A binder for this site on the GrpB family protein from Motiliproteus coralliicola has to deal with mixed chemistry. Aromatic side chains, which offer surface to bury, lie among charged ones, which are costly to strip of water unless given a partner. All structures and outcomes described here were computed, not measured.

Target sequence: MKQASVELSEYSPDWPSKFEIEKRFLLEVAGSYNHGTIEHVGSTSIPGLIAKPVIDIMFGVKSLEESKPAIKILTNNGYSYFPYKGDVMHWFCKPSNEFRTHHLYLIPFQSPLWNERINFRDILRNNKSIAEAYSRIKIELASKYKNDRELYTTEKWPFIKQVLESA

Starting minibinder: VSLLDLFTEEQRKILLEKYNEIKKEKGEIIDKSELSDDTVKEVLLFMFSKPSDESIDFLMKIYKQISKNPESAKAFFSNFGDYADGY

The predicted pose of the binder on its target:
């Protein structure tokens, strides 16, 4: 199998700026579909946390159906669309599936998935010991599943679930 | 399980037509009558990056069909990678 290897980077202070640049671009090209906020999520949104250097962006929408026309707009503007979990989100990566600098999620604002990702982010932002524990687990999993990005992702879930439940 | 095996005969016809359309637009004189795994992957990657309204509906239907079977999902994601989880 030829999955990209799991490569973790030390936290970069440039990541928040890369988010803000892309947020401004998204508002310019697809802002008419934005409902609620556009949020920096995932590990690059947590200061000091080791992460794959990919900026995860949640773009709030009114509904998946109402935002469906934004798919073509975004793919005309550098994104690739993938129909992953199309009942809860529209999912994109940029500039390509093989080389990702950004992940974009059009998610109904304040839906269950939206709230879960925000809650996890905010817990880690406000609890250094939990963020450090997540960092150690990611390093261990990246080493163990260096060539299996899918298992790396799925094996993180028990920790994520525990954090969300203990809040 | 090969990538080609994930699709119905009707879906393969749609993919083949799209492949020939893409090649014609690039000025290539190609008129394939059969698909391969590599051709299917090429067409899907193009559709991911430059979908039409019809392609979006097709891709959504394909994903729902593939996601119902764990072996089919594994075969698909081994060619295109997993989605990110946002955590």
């Amino acid at each position: 199998m030829k999955q990209a290897s799991v490569e973790l980077s030390e936290y970069s202070p440039d990541w928040p700026s890369k988010f803000e640049i892309e947020k401004r671009f998204l508002l310019e090209v697809a802002g008419s579909y934005n409902h609620g906020t556009i949020e920096h999520v995932g590990s690059t949104s947590i200061p000091g946390l080791i992460a794959k250097p990919v900026i995860d962006i949640m773009f709030g929408v009114k509904s998946l159906e109402e935002s469906k026309p934004a798919i073509k707009i975004l793919t005309n503007n550098g994104y690739s669309y993938f129909p992953y979990k199309g009942d809860v989100m529209h999912w994109f990566c940029k500039p390509s599936n093989e080389f990702r600098t950004h992940h974009l999620y059009l998610i109904p604002f304040q839906s269950p998935l939206w709230n879960e990702r925000i809650n996890f982010r905010d817990i880690l932002r406000n609890n250094k010991s939990i963020a450090e524990a997540y960092s150690r687990i990611k390093i261990e999993l990246a080493s163990k599943y260096k060539n299996d990005r899918e298992l790396y992702t799925t094996e993180k879930w028990p920790f994520i679930k525990q954090v969300l439940e203990s809040a | 399980v090969s990538l080609l095996d994930l699709f119905t005969e009707e879906q393969r016809k749609i993919l083949l037509e799209k492949y020939n359309e893409i090649k014609k637009e690039k000025g290539e004189i190609i008129d394939k009558s059969e698909l391969s795994d590599d051709t299917v992957k090429e067409v899907l990657l193009f559709m991911f990056s430059k979908p039409s309204d019809e392609s979006i509906d097709f891709l959504m239907k394909i994903y729902k069909q593939i996601s119902k079977n764990p072996e089919s999902a594994k075969a698909f994601f081994s060619n295109f990678g997993d989605y990110a989880d946002g955590y």

Each variant was compared with its parent, the best design up to that point. The first, Asp82→Ile, replaced a binder loop residue that touched target Arg100, Arg149, Glu150 and Thr153. The predicted effect was stronger binding, and the variant became the parent. Isoleucine lay against target Phe82, Tyr84 and Trp91, an aromatic cluster that probably suited a nonpolar side chain.

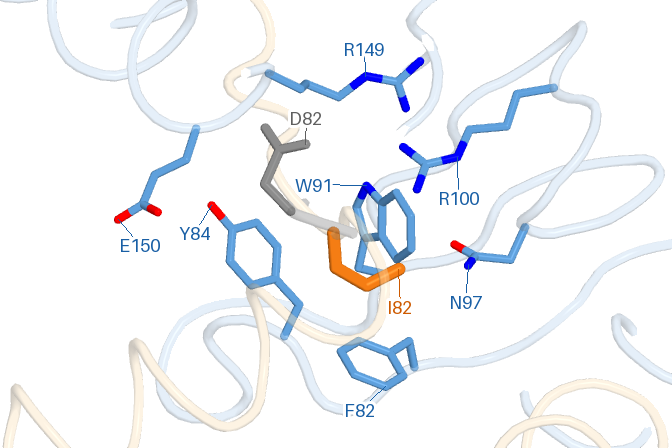
Asp82→Ile (old side chain gray, new orange) near target Phe82, Tyr84, Trp91 and Arg149 (blue). Only one of the repeated predictions is pictured each time, with dashes for its possible hydrogen bonds; some don't hold up in repeat predictions, and the text doesn't count them.

Tyr87→His altered the binder's last residue, which rested against target Glu116, Arg117, Phe120, Trp157 and Ile160. It left the modelled hold on the target looser. Histidine kept the hydrogen bonds to target Ser43, Glu116 and Tyr134 but packed against only Phe120 and Ile160, suggesting that the smaller ring underfilled the pocket.

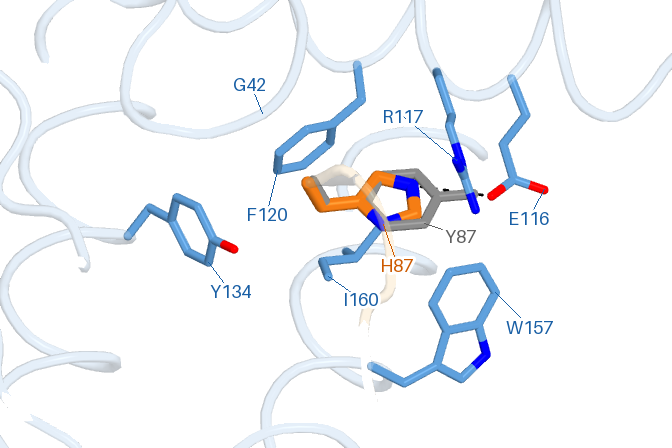
Tyr87→His among target Glu116, Arg117, Phe120, Trp157 and Ile160.

Phe48→Met changed a helix 2 residue that touched target Tyr81 and Phe82 and shared a backbone hydrogen bond with the former. The predicted interface was more stable, and the replacement was kept. Methionine preserved these contacts and reached target Asn97, as did binder Leu45; a flexible chain may have let the helix settle closer.

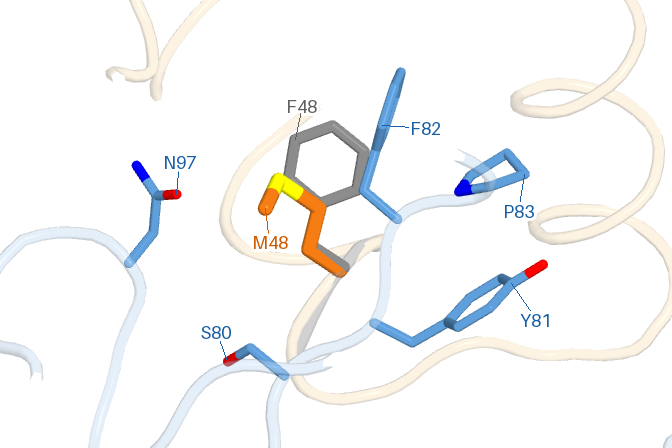
Phe48→Met beside target Tyr81, Phe82 and Asn97.

Asp53→Asn/Asn79→Val replaced a salt-bridge partner of target Lys72 and a residue with no steady contact. The variant was expected to roughly match the parent, which was retained. Asn53 only grazed the lysine while Val79 met target Met1, so the changes were either minor or offsetting.

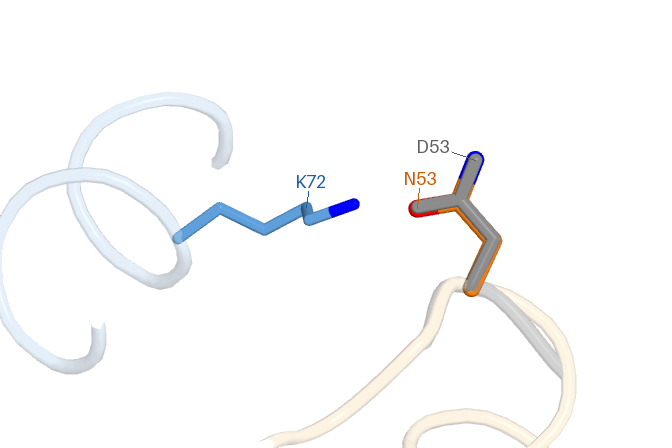
Asp53→Asn beside target Lys72.

Ile82→Tyr revisited the residue lying against target Phe82 and Tyr84. With it in place, predicted engagement was far worse than the parent's. Tyrosine contacted target Arg100 and Arg149 instead, much as aspartate had, and was probably too bulky for the space isoleucine filled.

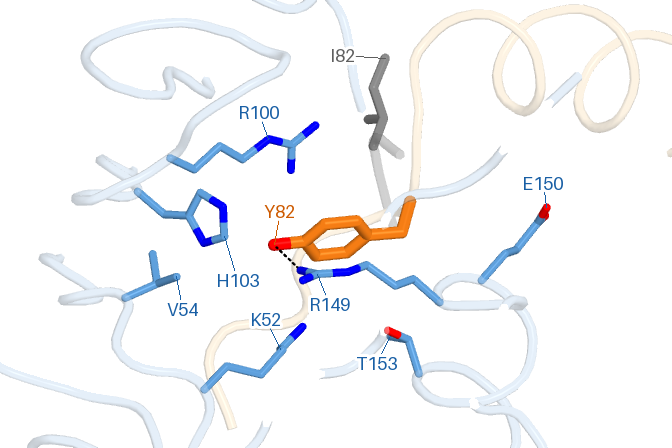
Ile82→Tyr near target Arg100, Arg149 and Glu150.

Asp31→Lys/Phe76→Tyr changed a loop residue without steady target contact and a helix 4 residue touching target Phe82. The binder was then predicted to bind much less tightly. Neither new residue held a contact. The added hydroxyl may have disturbed nonpolar packing, although the replacements were not separated.

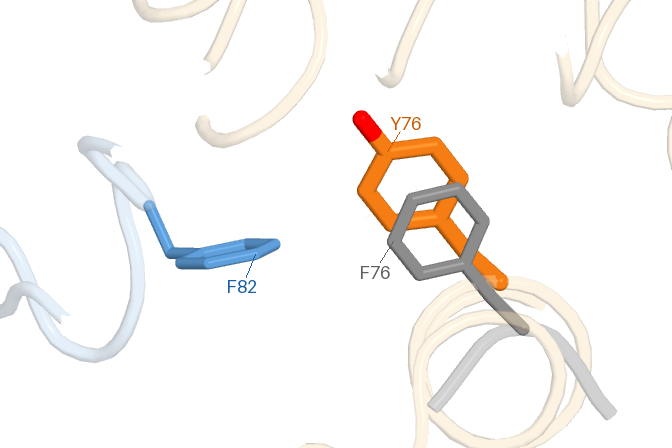
Phe76→Tyr near target Phe82.

Tyr83→Glu removed a binder ring that lay against target Glu150 and Thr153. Its predicted effect was weaker binding. Glutamate formed a salt bridge with target Arg149, which apparently did not repay the lost ring packing and the placing of one acid near another.

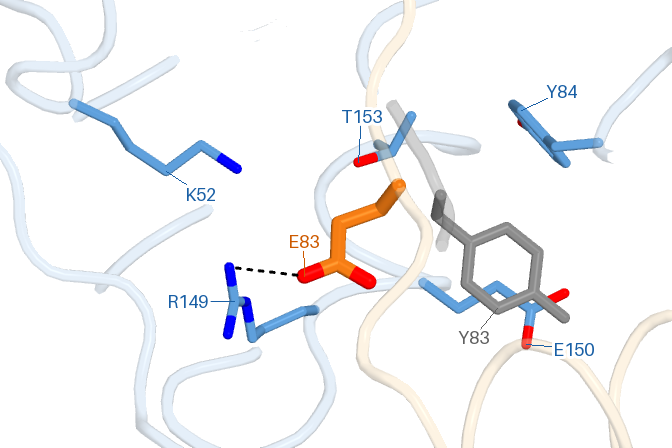
Tyr83→Glu near target Arg149, Glu150 and Thr153.

In Ser49→Lys/Lys74→Arg/Phe77→Trp, the serine had brushed target Thr75, Tyr79 and Ser80, the lysine had paired with target Glu150, and the phenylalanine had touched target Phe82 and Tyr84. The computed hold was tighter, and all three were carried forward. Lys49 and Arg74 made only glancing contacts, whereas Trp77 added target Pro83. Its broader ring was a plausible cause, but was not tested alone.

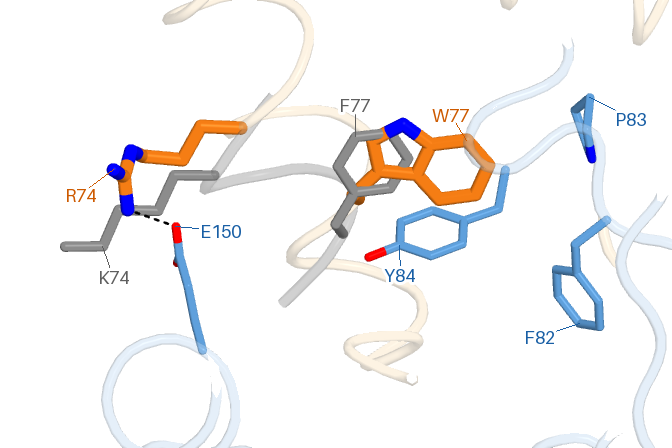
Phe77→Trp and Lys74→Arg with target Phe82, Pro83, Tyr84 and Glu150.

Met60→Glu altered a helix 3 residue that leaned on target Lys68. The modelled interface was less stable. Glutamate formed a salt bridge with that lysine, but binder Ile56 lost target Lys72. Nonpolar contact was perhaps worth more than another charge beside a lysine already paired with binder Asp57.

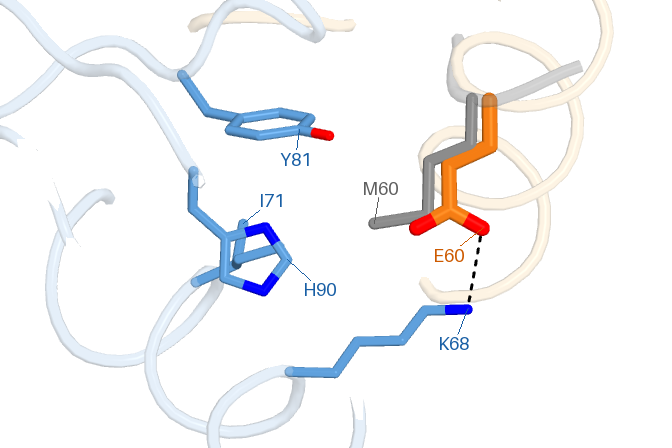
Met60→Glu near target Lys68, Ile71 and Tyr81.

In Pro51→Ala/Tyr63→Asp/Ala84→Asp, the proline had touched target Thr75, the tyrosine the target loop from Pro83 to Asp87, and the alanine target Trp91 and His103. The variant was predicted to be about the parent's equal and was set aside. Ala51 still met Thr75, Asp63 hydrogen-bonded to the backbone of target Gly86, and Asp84 paired with target Lys85. New polar contacts may have balanced lost packing.

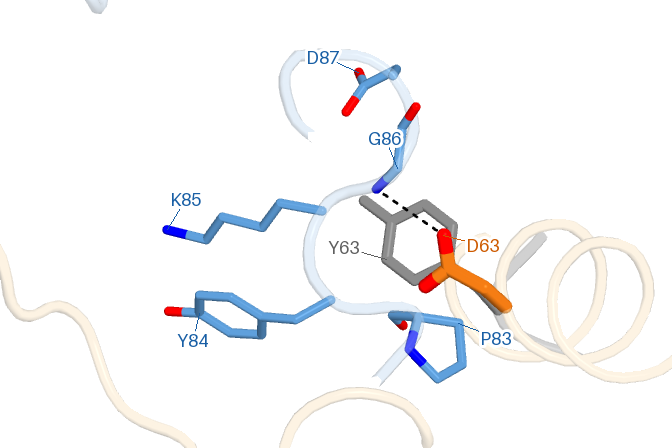
Tyr63→Asp beside target Pro83, Lys85, Gly86 and Asp87.

Pro51→Ala/Ala84→Asp repeated two of those replacements, at the contacts with target Thr75, Trp91 and His103. In the prediction, the target was engaged far worse than by the parent. Asp84 again paired with target Lys85, but binder Ile56, Leu59 and Met60 each lost a contact. Removing the rigid proline may have unsettled helix 3, though this did not explain why the preceding variant tolerated it.

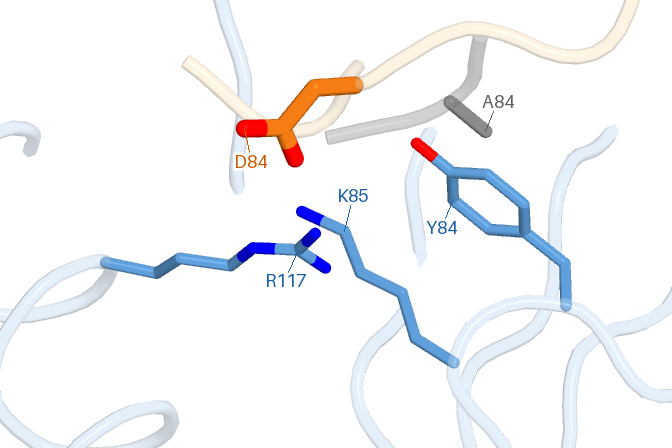
Ala84→Asp near target Tyr84, Lys85 and Arg117, with the old binder overlaid on the new pose.

Ser36→Thr/Ala84→Asp combined the same alanine replacement with one at a loop position lacking steady contact. The variant was expected to bind about as tightly as the parent, which stood. Thr36 remained clear of the target. Asp84 paired with target Lys85, while binder Asp85 exchanged target Lys156 for Lys52, plausibly an even trade overall.

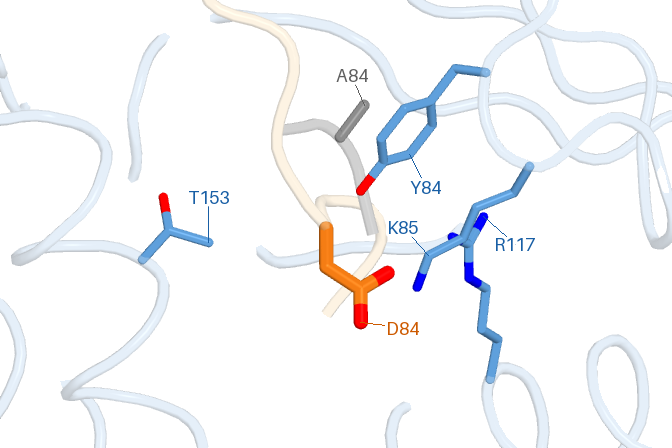
Ala84→Asp near target Lys85, Arg117 and Thr153, with the old binder overlaid on the new pose.

Lys49→Ile/Asp57→Asn/Arg74→Tyr removed three charges: one skimming target Ser80 and Pro95, one paired with target Lys68, and one just reaching target Glu150. The predicted effect was much weaker binding. Ile49 stayed peripheral, Asn57 hydrogen-bonded to Lys68, and Tyr74 lay against Glu150. Poorer charge complementarity was a possible reason, but no single replacement could be blamed.

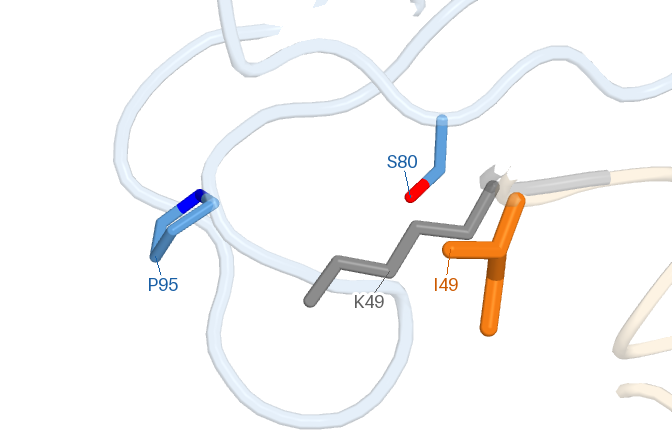
Lys49→Ile near target Ser80 and Pro95.

Asp31→Lys/Ala84→Asp again changed the noncontacting loop aspartate and the alanine beside target Trp91 and His103. The modelled hold was tighter, and this variant became the parent. Asp84 now bridged both target Lys85 and Arg117, which may have helped. Lys31 made no steady contact, but an indirect contribution was possible, since Asp84 had brought no gain in its other combinations.

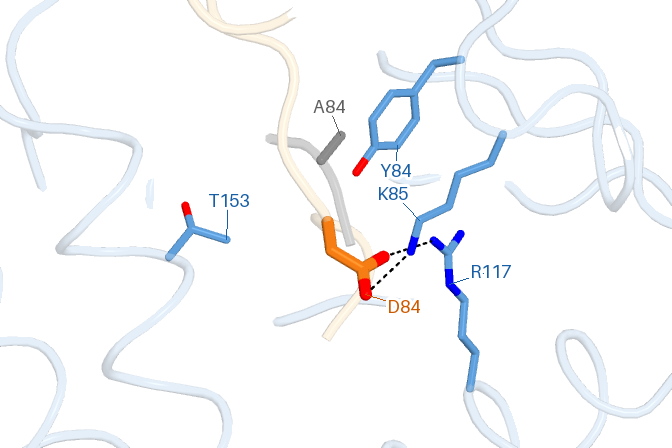
Ala84→Asp with target Tyr84, Lys85 and Arg117, the old binder overlaid on the new pose.

Tyr63→Asp, made alone, removed a ring that touched target Pro83, Lys85, Gly86 and Asp87 and hydrogen-bonded to the last. The computed interface was about as stable as before, and tyrosine was retained. Aspartate kept the Pro83 contact and bonded to the Gly86 backbone, so a different polar link apparently sufficed.

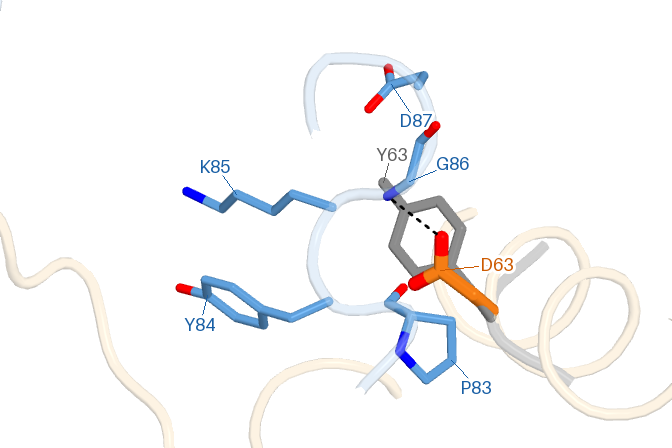
Tyr63→Asp against the target loop from Pro83 to Asp87.

Tyr63→Phe deleted only the hydroxyl that bonded to target Asp87. The parent was predicted to be by far the better binder. Phenylalanine touched target Pro83 alone. Taken with the aspartate result, this suggested that a hydrogen bond to the loop mattered more than the ring.

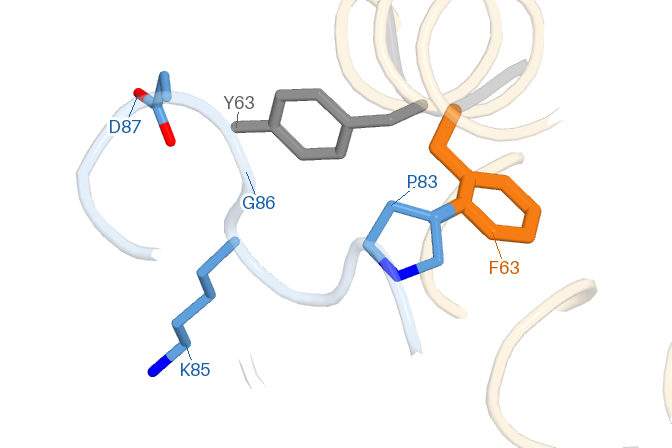
Tyr63→Phe near target Pro83, Lys85, Gly86 and Asp87.

Pro51→Ala/Tyr63→Asp changed the residues touching target Thr75 and that same loop. Predicted engagement was far worse than the parent's. Asp63 bonded to the backbone of target Lys85 and Gly86, and Ala51 still met Thr75, but binder Met48 lost its packing and backbone bond with target Tyr81. Because Asp63 alone had been neutral, the proline's loss was implicated, perhaps through a shift of the flanking helices.

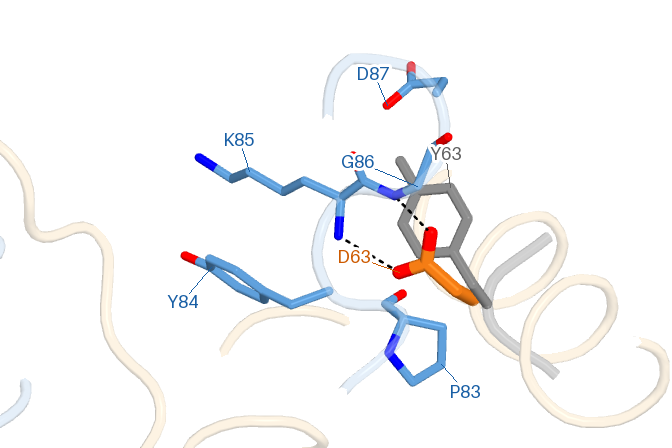
Tyr63→Asp beside target Pro83, Tyr84, Lys85 and Gly86.

The best design carried Asp31→Lys/Phe48→Met/Ser49→Lys/Lys74→Arg/Phe77→Trp/Asp82→Ile/Ala84→Asp. It was predicted to bind far better than the starting design, with a confidently modelled interface.

Final minibinder: VSLLDLFTEEQRKILLEKYNEIKKEKGEIIKKSELSDDTVKEVLLFMMKKPSDESIDFLMKIYKQISKNPESARAFWSNFGIYDDGY

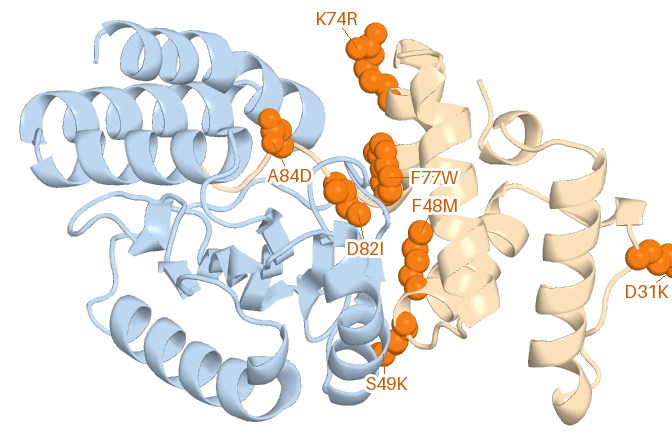
The final complex, with the target pale blue, the binder pale orange and side chains differing from the start as orange spheres.

The predictions favored nonpolar coverage of the target's Tyr81 to Tyr84 stretch and Trp91, supplied by flexible Met48, broad Trp77 and compact Ile82 of the binder. They preferred tyrosine at binder position 87, in the pocket lined by target Phe120 and Trp157, and at position 83, against target Glu150 and Thr153. Binder position 63 appeared to need a hydrogen bond to the target loop around Gly86. Acids at binder positions 57 and 84 complemented target Lys68, Lys85 and Arg117, although their individual value was not isolated.

The predictions argued against trading packing for a salt bridge at binder position 60 or 83, shrinking Tyr87, and placing aspartate or tyrosine at 82 or phenylalanine at 63. Less certainly, they favored keeping binder Pro51 and Phe76.